Client: The target is the sulfate transporter/antisigma-factor antagonist STAS from Bacillota.

Target sequence: MLNIKTERQKGKISFSLSGQFDMGTADILEDAVENEDLTGVQSIAFVLSKLEFIDSTGIGELIKYYRKFAGQGITMELINENPEIEEVLELIGVREIMAEN

Starting minibinder: SSAAALEELLERMKELLERFREILEKKKLSPHDRRKAYIALSFAERFLRELESGEEEEEYTEEDLEIFVRFMERLLERFEAEQ

Consultant: Every structure and change in binding described here is predicted rather than measured.

Client: Would R46Y in the binder be a gain or a loss for binding?

Consultant: Neither, by prediction, so the parent sequence stays. On binder helix 2, R46 only grazes target S56, T57 and G60, whereas tyrosine rests against them. Binder E50 and Y60 also gain contacts, but binder F43 loses target I63.

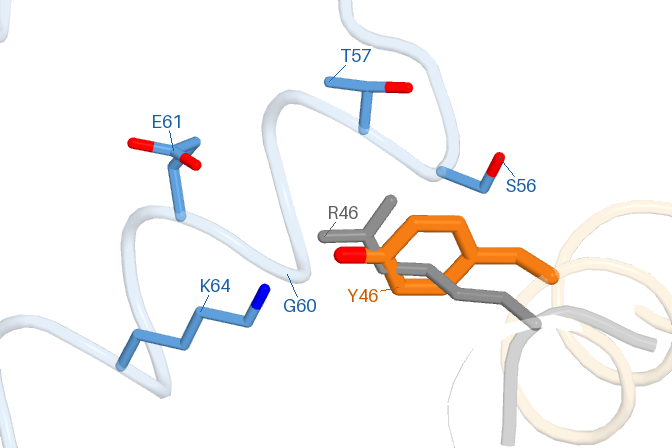
R46Y beside target S56, T57, G60 and K64, with the old side chain gray, the new one orange and the target blue. The close-ups each come from a single predicted structure, whose polar contacts are dashed; only those that persist from model to model count as bonds in the text.

Client: Does E63D make the binder weaker?

Consultant: Not weaker, just equivalent in the predictions, and it is not kept. Shortening this helix 3 side chain removes a like-charge encounter with target E100, but leaves no steady contact in its place.

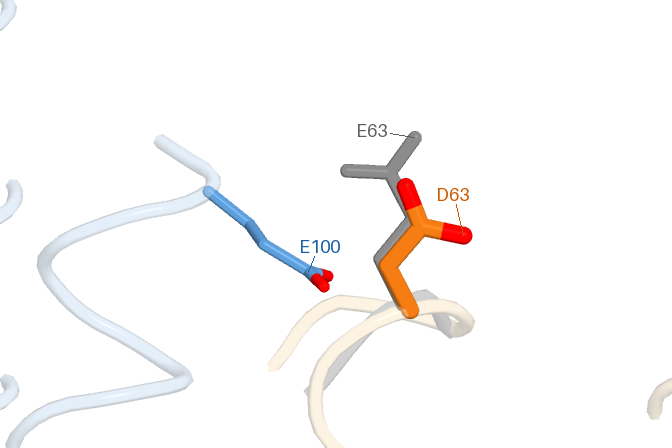
E63D beside target E100.

Client: Is F71Q an improvement on the parent sequence?

Consultant: Yes, a predicted improvement, and it carries forward. On binder helix 3, F71 lies against target E90, I92, G93 and E96. Glutamine keeps the I92 contact and hydrogen-bonds to the E90 backbone, while binder I67 gains target G93. An amide probably suits this exposed backbone better than a ring that cannot donate such a bond.

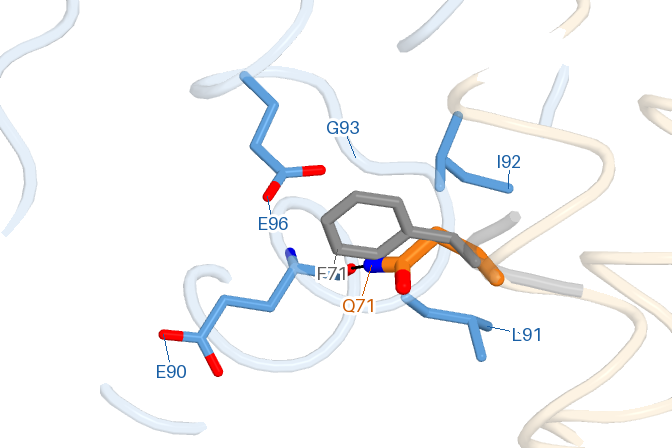
F71Q beside target E90, L91, I92, G93 and E96.

Client: Does T61N bind less or more avidly than that new parent sequence?

Consultant: About equally, as modelled, so threonine stays. In the binder's loop, T61 hydrogen-bonds to target R67, which asparagine hardly reaches. That bond seems to matter little.

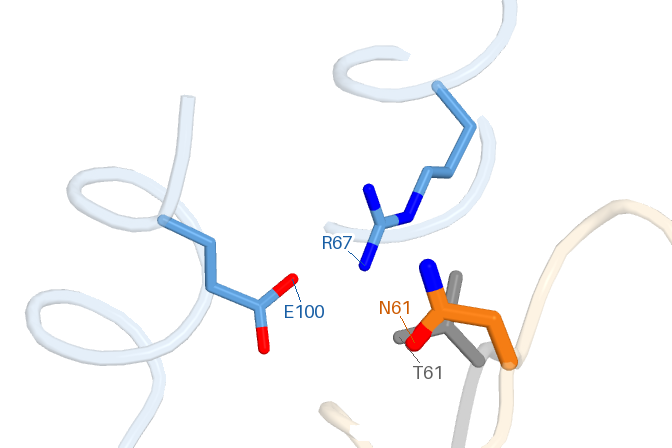
T61N beside target R67 and E100.

Client: Would A40L be a gain or a loss?

Consultant: A predicted gain, and it joins the parent sequence. On binder helix 2, alanine scarcely reaches target L91 and I92. Leucine settles against L91, and binder Q71 now touches that residue and bonds to its backbone. The larger side chain plausibly fills a gap beside this hydrophobic patch.

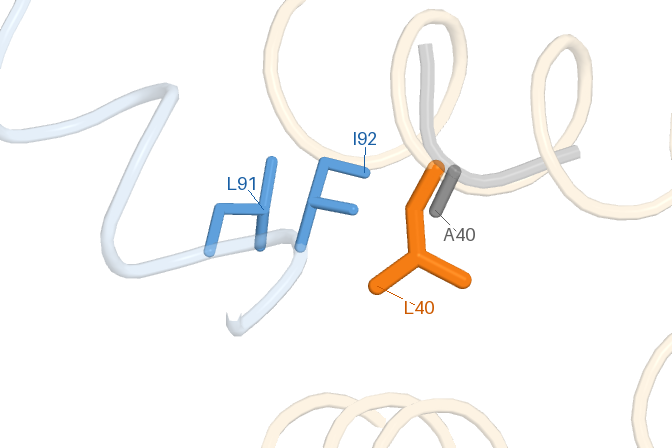
A40L beside target L91 and I92.

Client: Does D64I weaken binding?

Consultant: Yes, binding is predicted to weaken, so aspartate stays. Either residue on binder helix 3 touches target I97, but only aspartate forms a salt bridge with target R67, and losing it is the likely cost. Binder Y60 and Q71 also lose some packing.

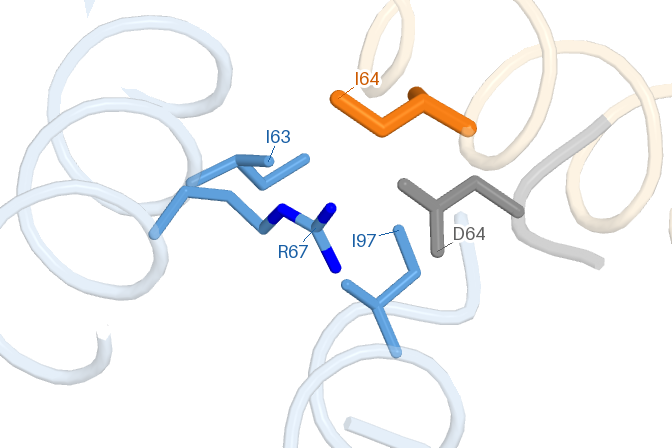
D64I beside target I63, R67 and I97.

Client: Is F43M+D64N+Q71Y an improvement?

Consultant: No, it is a large predicted setback and is discarded. In the parent sequence, binder F43 sits against target S56, I59, I63 and I92, binder D64 pairs with target R67, and binder Q71 bonds to the target backbone. The variant cannot be placed reliably, so its contacts are unknown and no single mutation takes the blame.

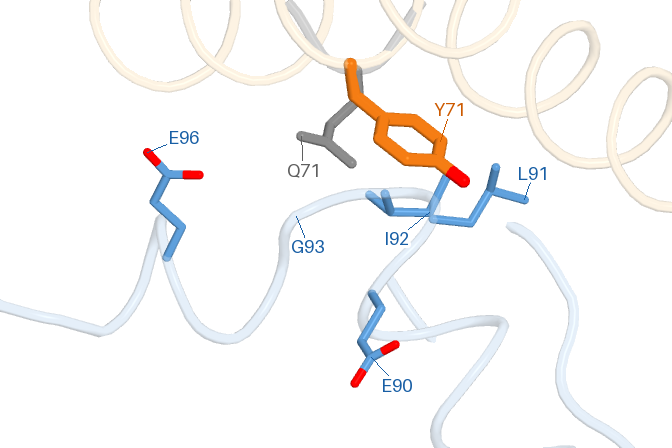
Q71Y, laid onto the earlier design's pose, beside target E90, L91, I92, G93 and E96.

Client: Does R46K bind less or more avidly?

Consultant: Equally, by prediction, and it is not adopted. Binder R46 now touches target G60 but sits near the like charge of target K64. Lysine only brushes target T57, so it may shed a useful contact along with the repulsion.

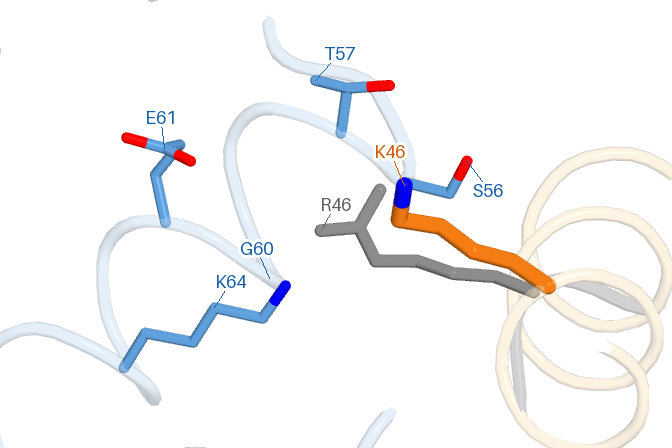
R46K beside target T57, G60 and K64.

Client: Is I67F a gain or a loss?

Consultant: A large predicted loss, so isoleucine remains. On binder helix 3, I67 fits against target G93, E96 and I97. Phenylalanine loses I97, binder R70 loses its salt bridge to target E96, and binder Q71 stops packing against target L91 and I92. The ring is probably too bulky here and disturbs its neighbours.

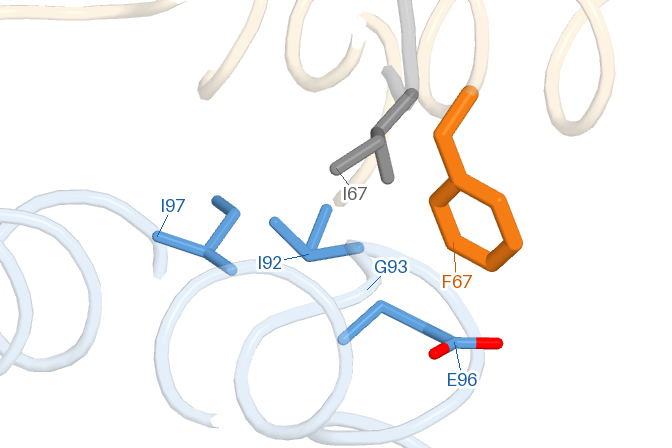
I67F beside target I92, G93, E96 and I97.

Client: Does I39W make a weaker binder?

Consultant: Yes, weaker as computed, and it is dropped. On binder helix 2, I39 meets target V88 and L91. Tryptophan keeps V88 and reaches target D55, S56, I59 and I92, but gives up L91, while binder Q71 loses I92. Wider reach apparently cannot replace the original fit.

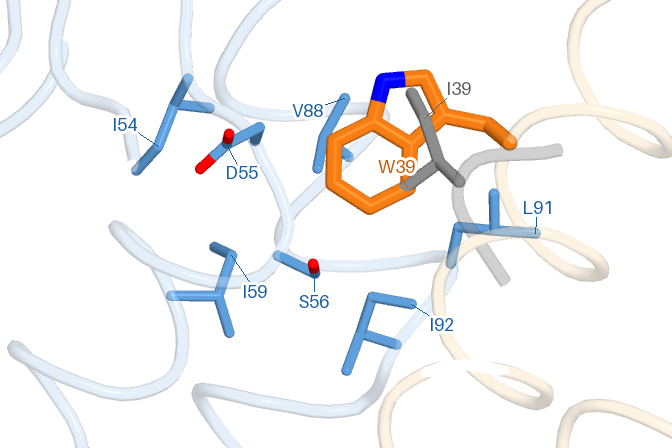
I39W beside target D55, S56, I59, V88, L91 and I92.

Client: Is R46Y an improvement on the current parent sequence?

Consultant: Yes, this time it is a predicted improvement, and it is kept. Tyrosine removes the positive charge near target K64 and extends contact from target G60 to S56 and T57, small residues that can accommodate a flat ring. Binder I39 and L40 gain target I92, and binder F43 gains a backbone hydrogen bond with target S56, though binder K36 loses its packing against target E87. The mutation is neutral in the first step, so its benefit seems to depend on F71Q, A40L or both.

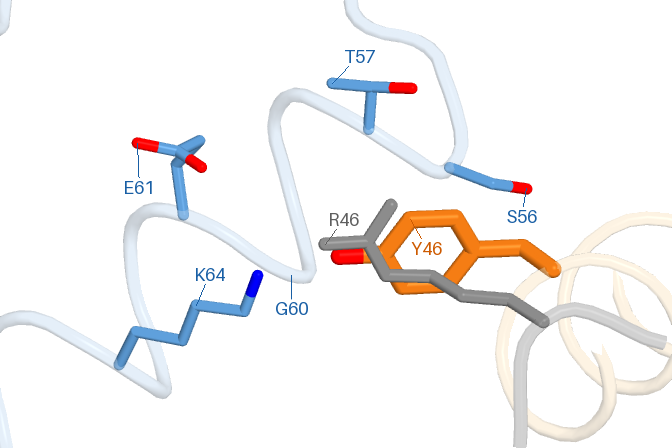
R46Y beside target S56, T57, G60 and K64.

Client: Does I67V bind less or more avidly?

Consultant: Equally, in the predictions, so the parent sequence is unchanged. The smaller valine still reaches target G93, E96 and I97, and binder T61 gains a hydrogen bond to target R67.

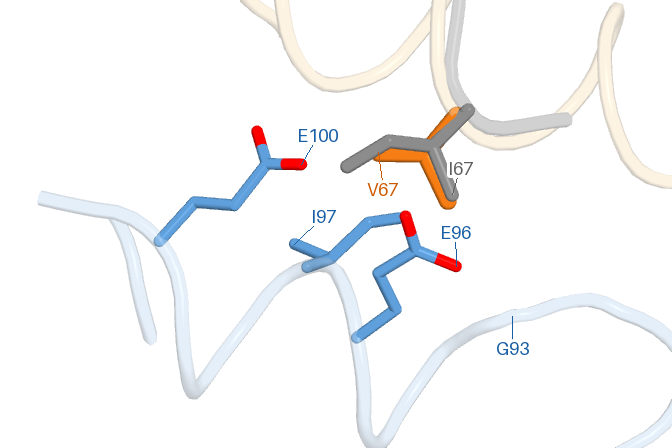
I67V beside target G93, E96 and I97.

Client: Would R35H+E59N+D64Y be a gain or a loss?

Consultant: A predicted loss, and none is kept. Each binder position gives up a salt bridge: R35 on helix 2 with target E87, E59 in the loop with target K64, and D64 with target R67. The asparagine touches target G60, and the tyrosine adds target I63, V94 and a bond to the I92 backbone. Lost charge pairing may outweigh these additions, but this step cannot separate the mutations.

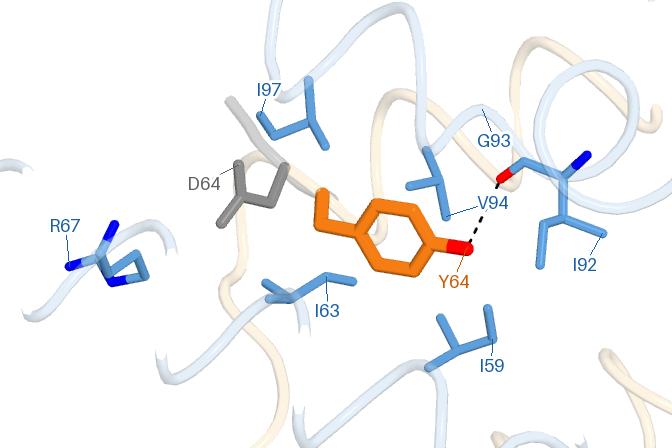
D64Y beside target I63, R67, I92, V94 and I97.

Client: Does T61N weaken the current parent sequence?

Consultant: No, predicted binding is again equivalent, and threonine stays. Both side chains rest against target R67. Binder Y60 loses its bond to the backbone of target G60 without evident cost.

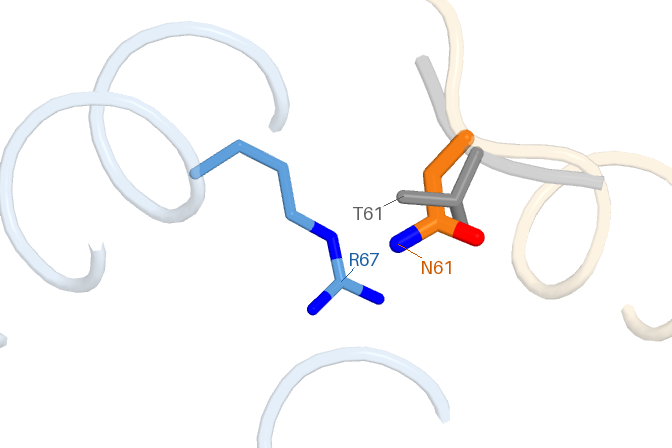
T61N beside target R67.

Client: Is R35M+L40K+F43I an improvement?

Consultant: No, it is predicted to be far worse and is set aside. It replaces binder R35, which pairs with target E87, and binder L40 and F43, which between them cover target S56, I59, L91 and I92. Lysine beside that largely hydrophobic surface could be costly, but no dependable bound arrangement emerges, and the cause remains open.

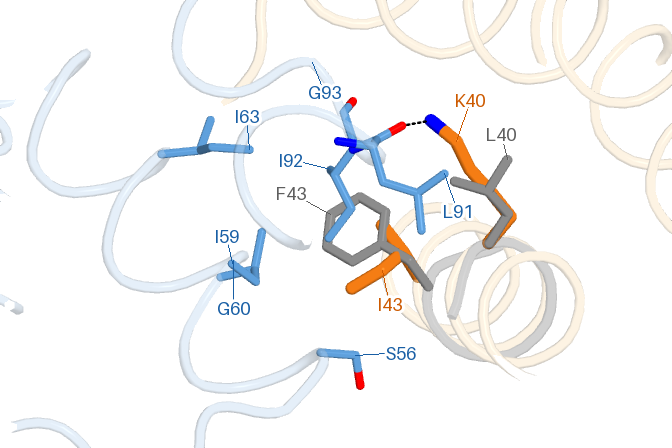
L40K+F43I beside target S56, I59, L91 and I92.

Client: Does D64Y alone bind less or more avidly?

Consultant: Less avidly, by prediction, so D64 stays. Tyrosine keeps target I97, adds target I63 and bonds to the backbone of target I92, but forfeits the salt bridge to target R67. Binder L40, F43 and Y60 lose contacts too. Together with D64I, this suggests that charge is worth more here than extra packing.

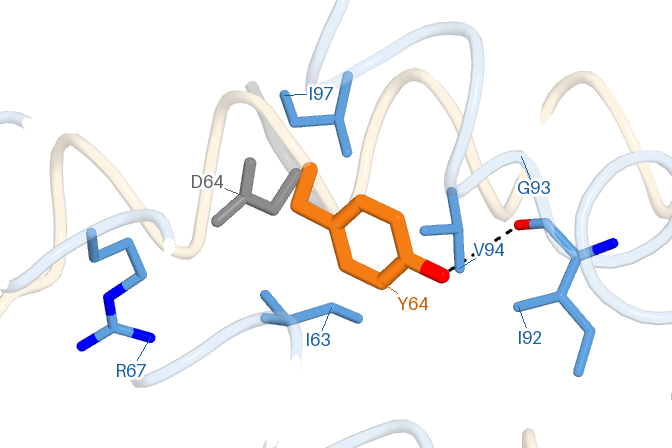
D64Y beside target I63, R67, I92 and I97.

Client: Would E63Y+I67V+Q83N be a gain or a loss?

Consultant: A predicted gain, and all three carry forward. Binder Y63 lies against target E100 without glutamate's like charge, binder V67 keeps isoleucine's contacts, and binder T61 gains a hydrogen bond to target R67. At the binder's end, neither Q83 nor N83 steadily touches the target. Since I67V alone is neutral, removing repulsion while keeping contact, which E63D fails to do, is a plausible explanation, but E63Y is never isolated.

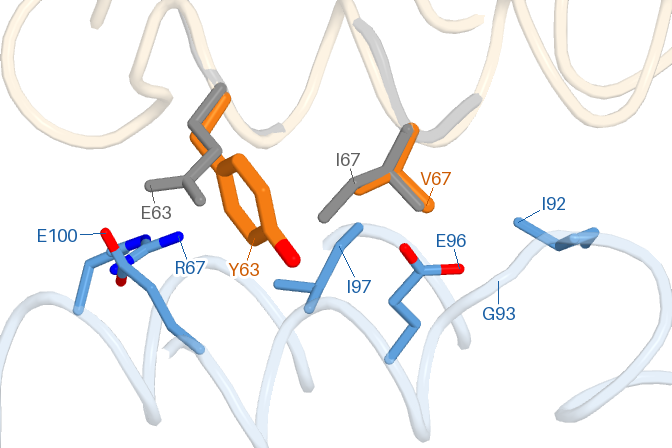
E63Y+I67V beside target R67, G93, E96, I97 and E100.

Client: Does E82L make the binder weaker?

Consultant: No, just equivalent as modelled, and it is left out. At this end of binder helix 3, neither residue makes lasting contact with the target.

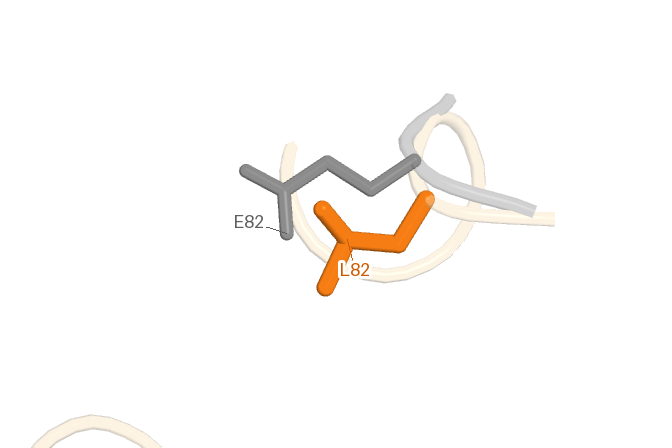
E82L, with no target residue close enough to be drawn.

Client: Which design comes out best overall?

Consultant: The one carrying A40L+R46Y+E63Y+I67V+F71Q+Q83N. It is predicted to bind far better than the start, with a confidently modelled interface.

Final sequence: SSAAALEELLERMKELLERFREILEKKKLSPHDRRKAYILLSFAEYFLRELESGEEEEEYTEYDLEVFVRQMERLLERFEAEN

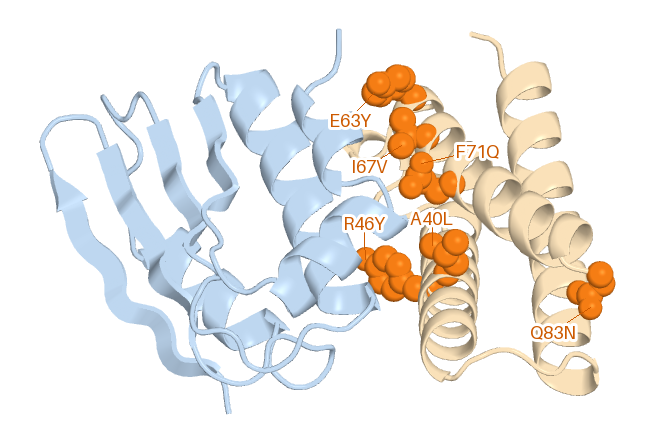
The final complex, with the target pale blue, the binder pale orange and side chains that differ from the start as orange spheres.

Client: What does this target want from a binder?

Consultant: The predictions favor a fitted hydrophobic centre, with binder I39, L40, F43 and F68 covering target I59, V88, L91 and I92. Beside it, they favor glutamine at binder position 71 for the backbone of target E90 and L91 and, with L40 and Q71 present, tyrosine at binder position 46 over target S56, T57 and G60. Binder position 67 suits a compact branched side chain, isoleucine or valine.

Around the edge, they favor complementary charge, most clearly binder D64 against target R67. Binder R35, E50 and R70 pair with target E87, K64 and E96, respectively, and uncharged binder Y63 faces target E100, though none of these is tested alone. They argue against bulky rings at binder positions 39 and 67, against trading the D64 salt bridge for packing, and against replacing several central contact residues at once.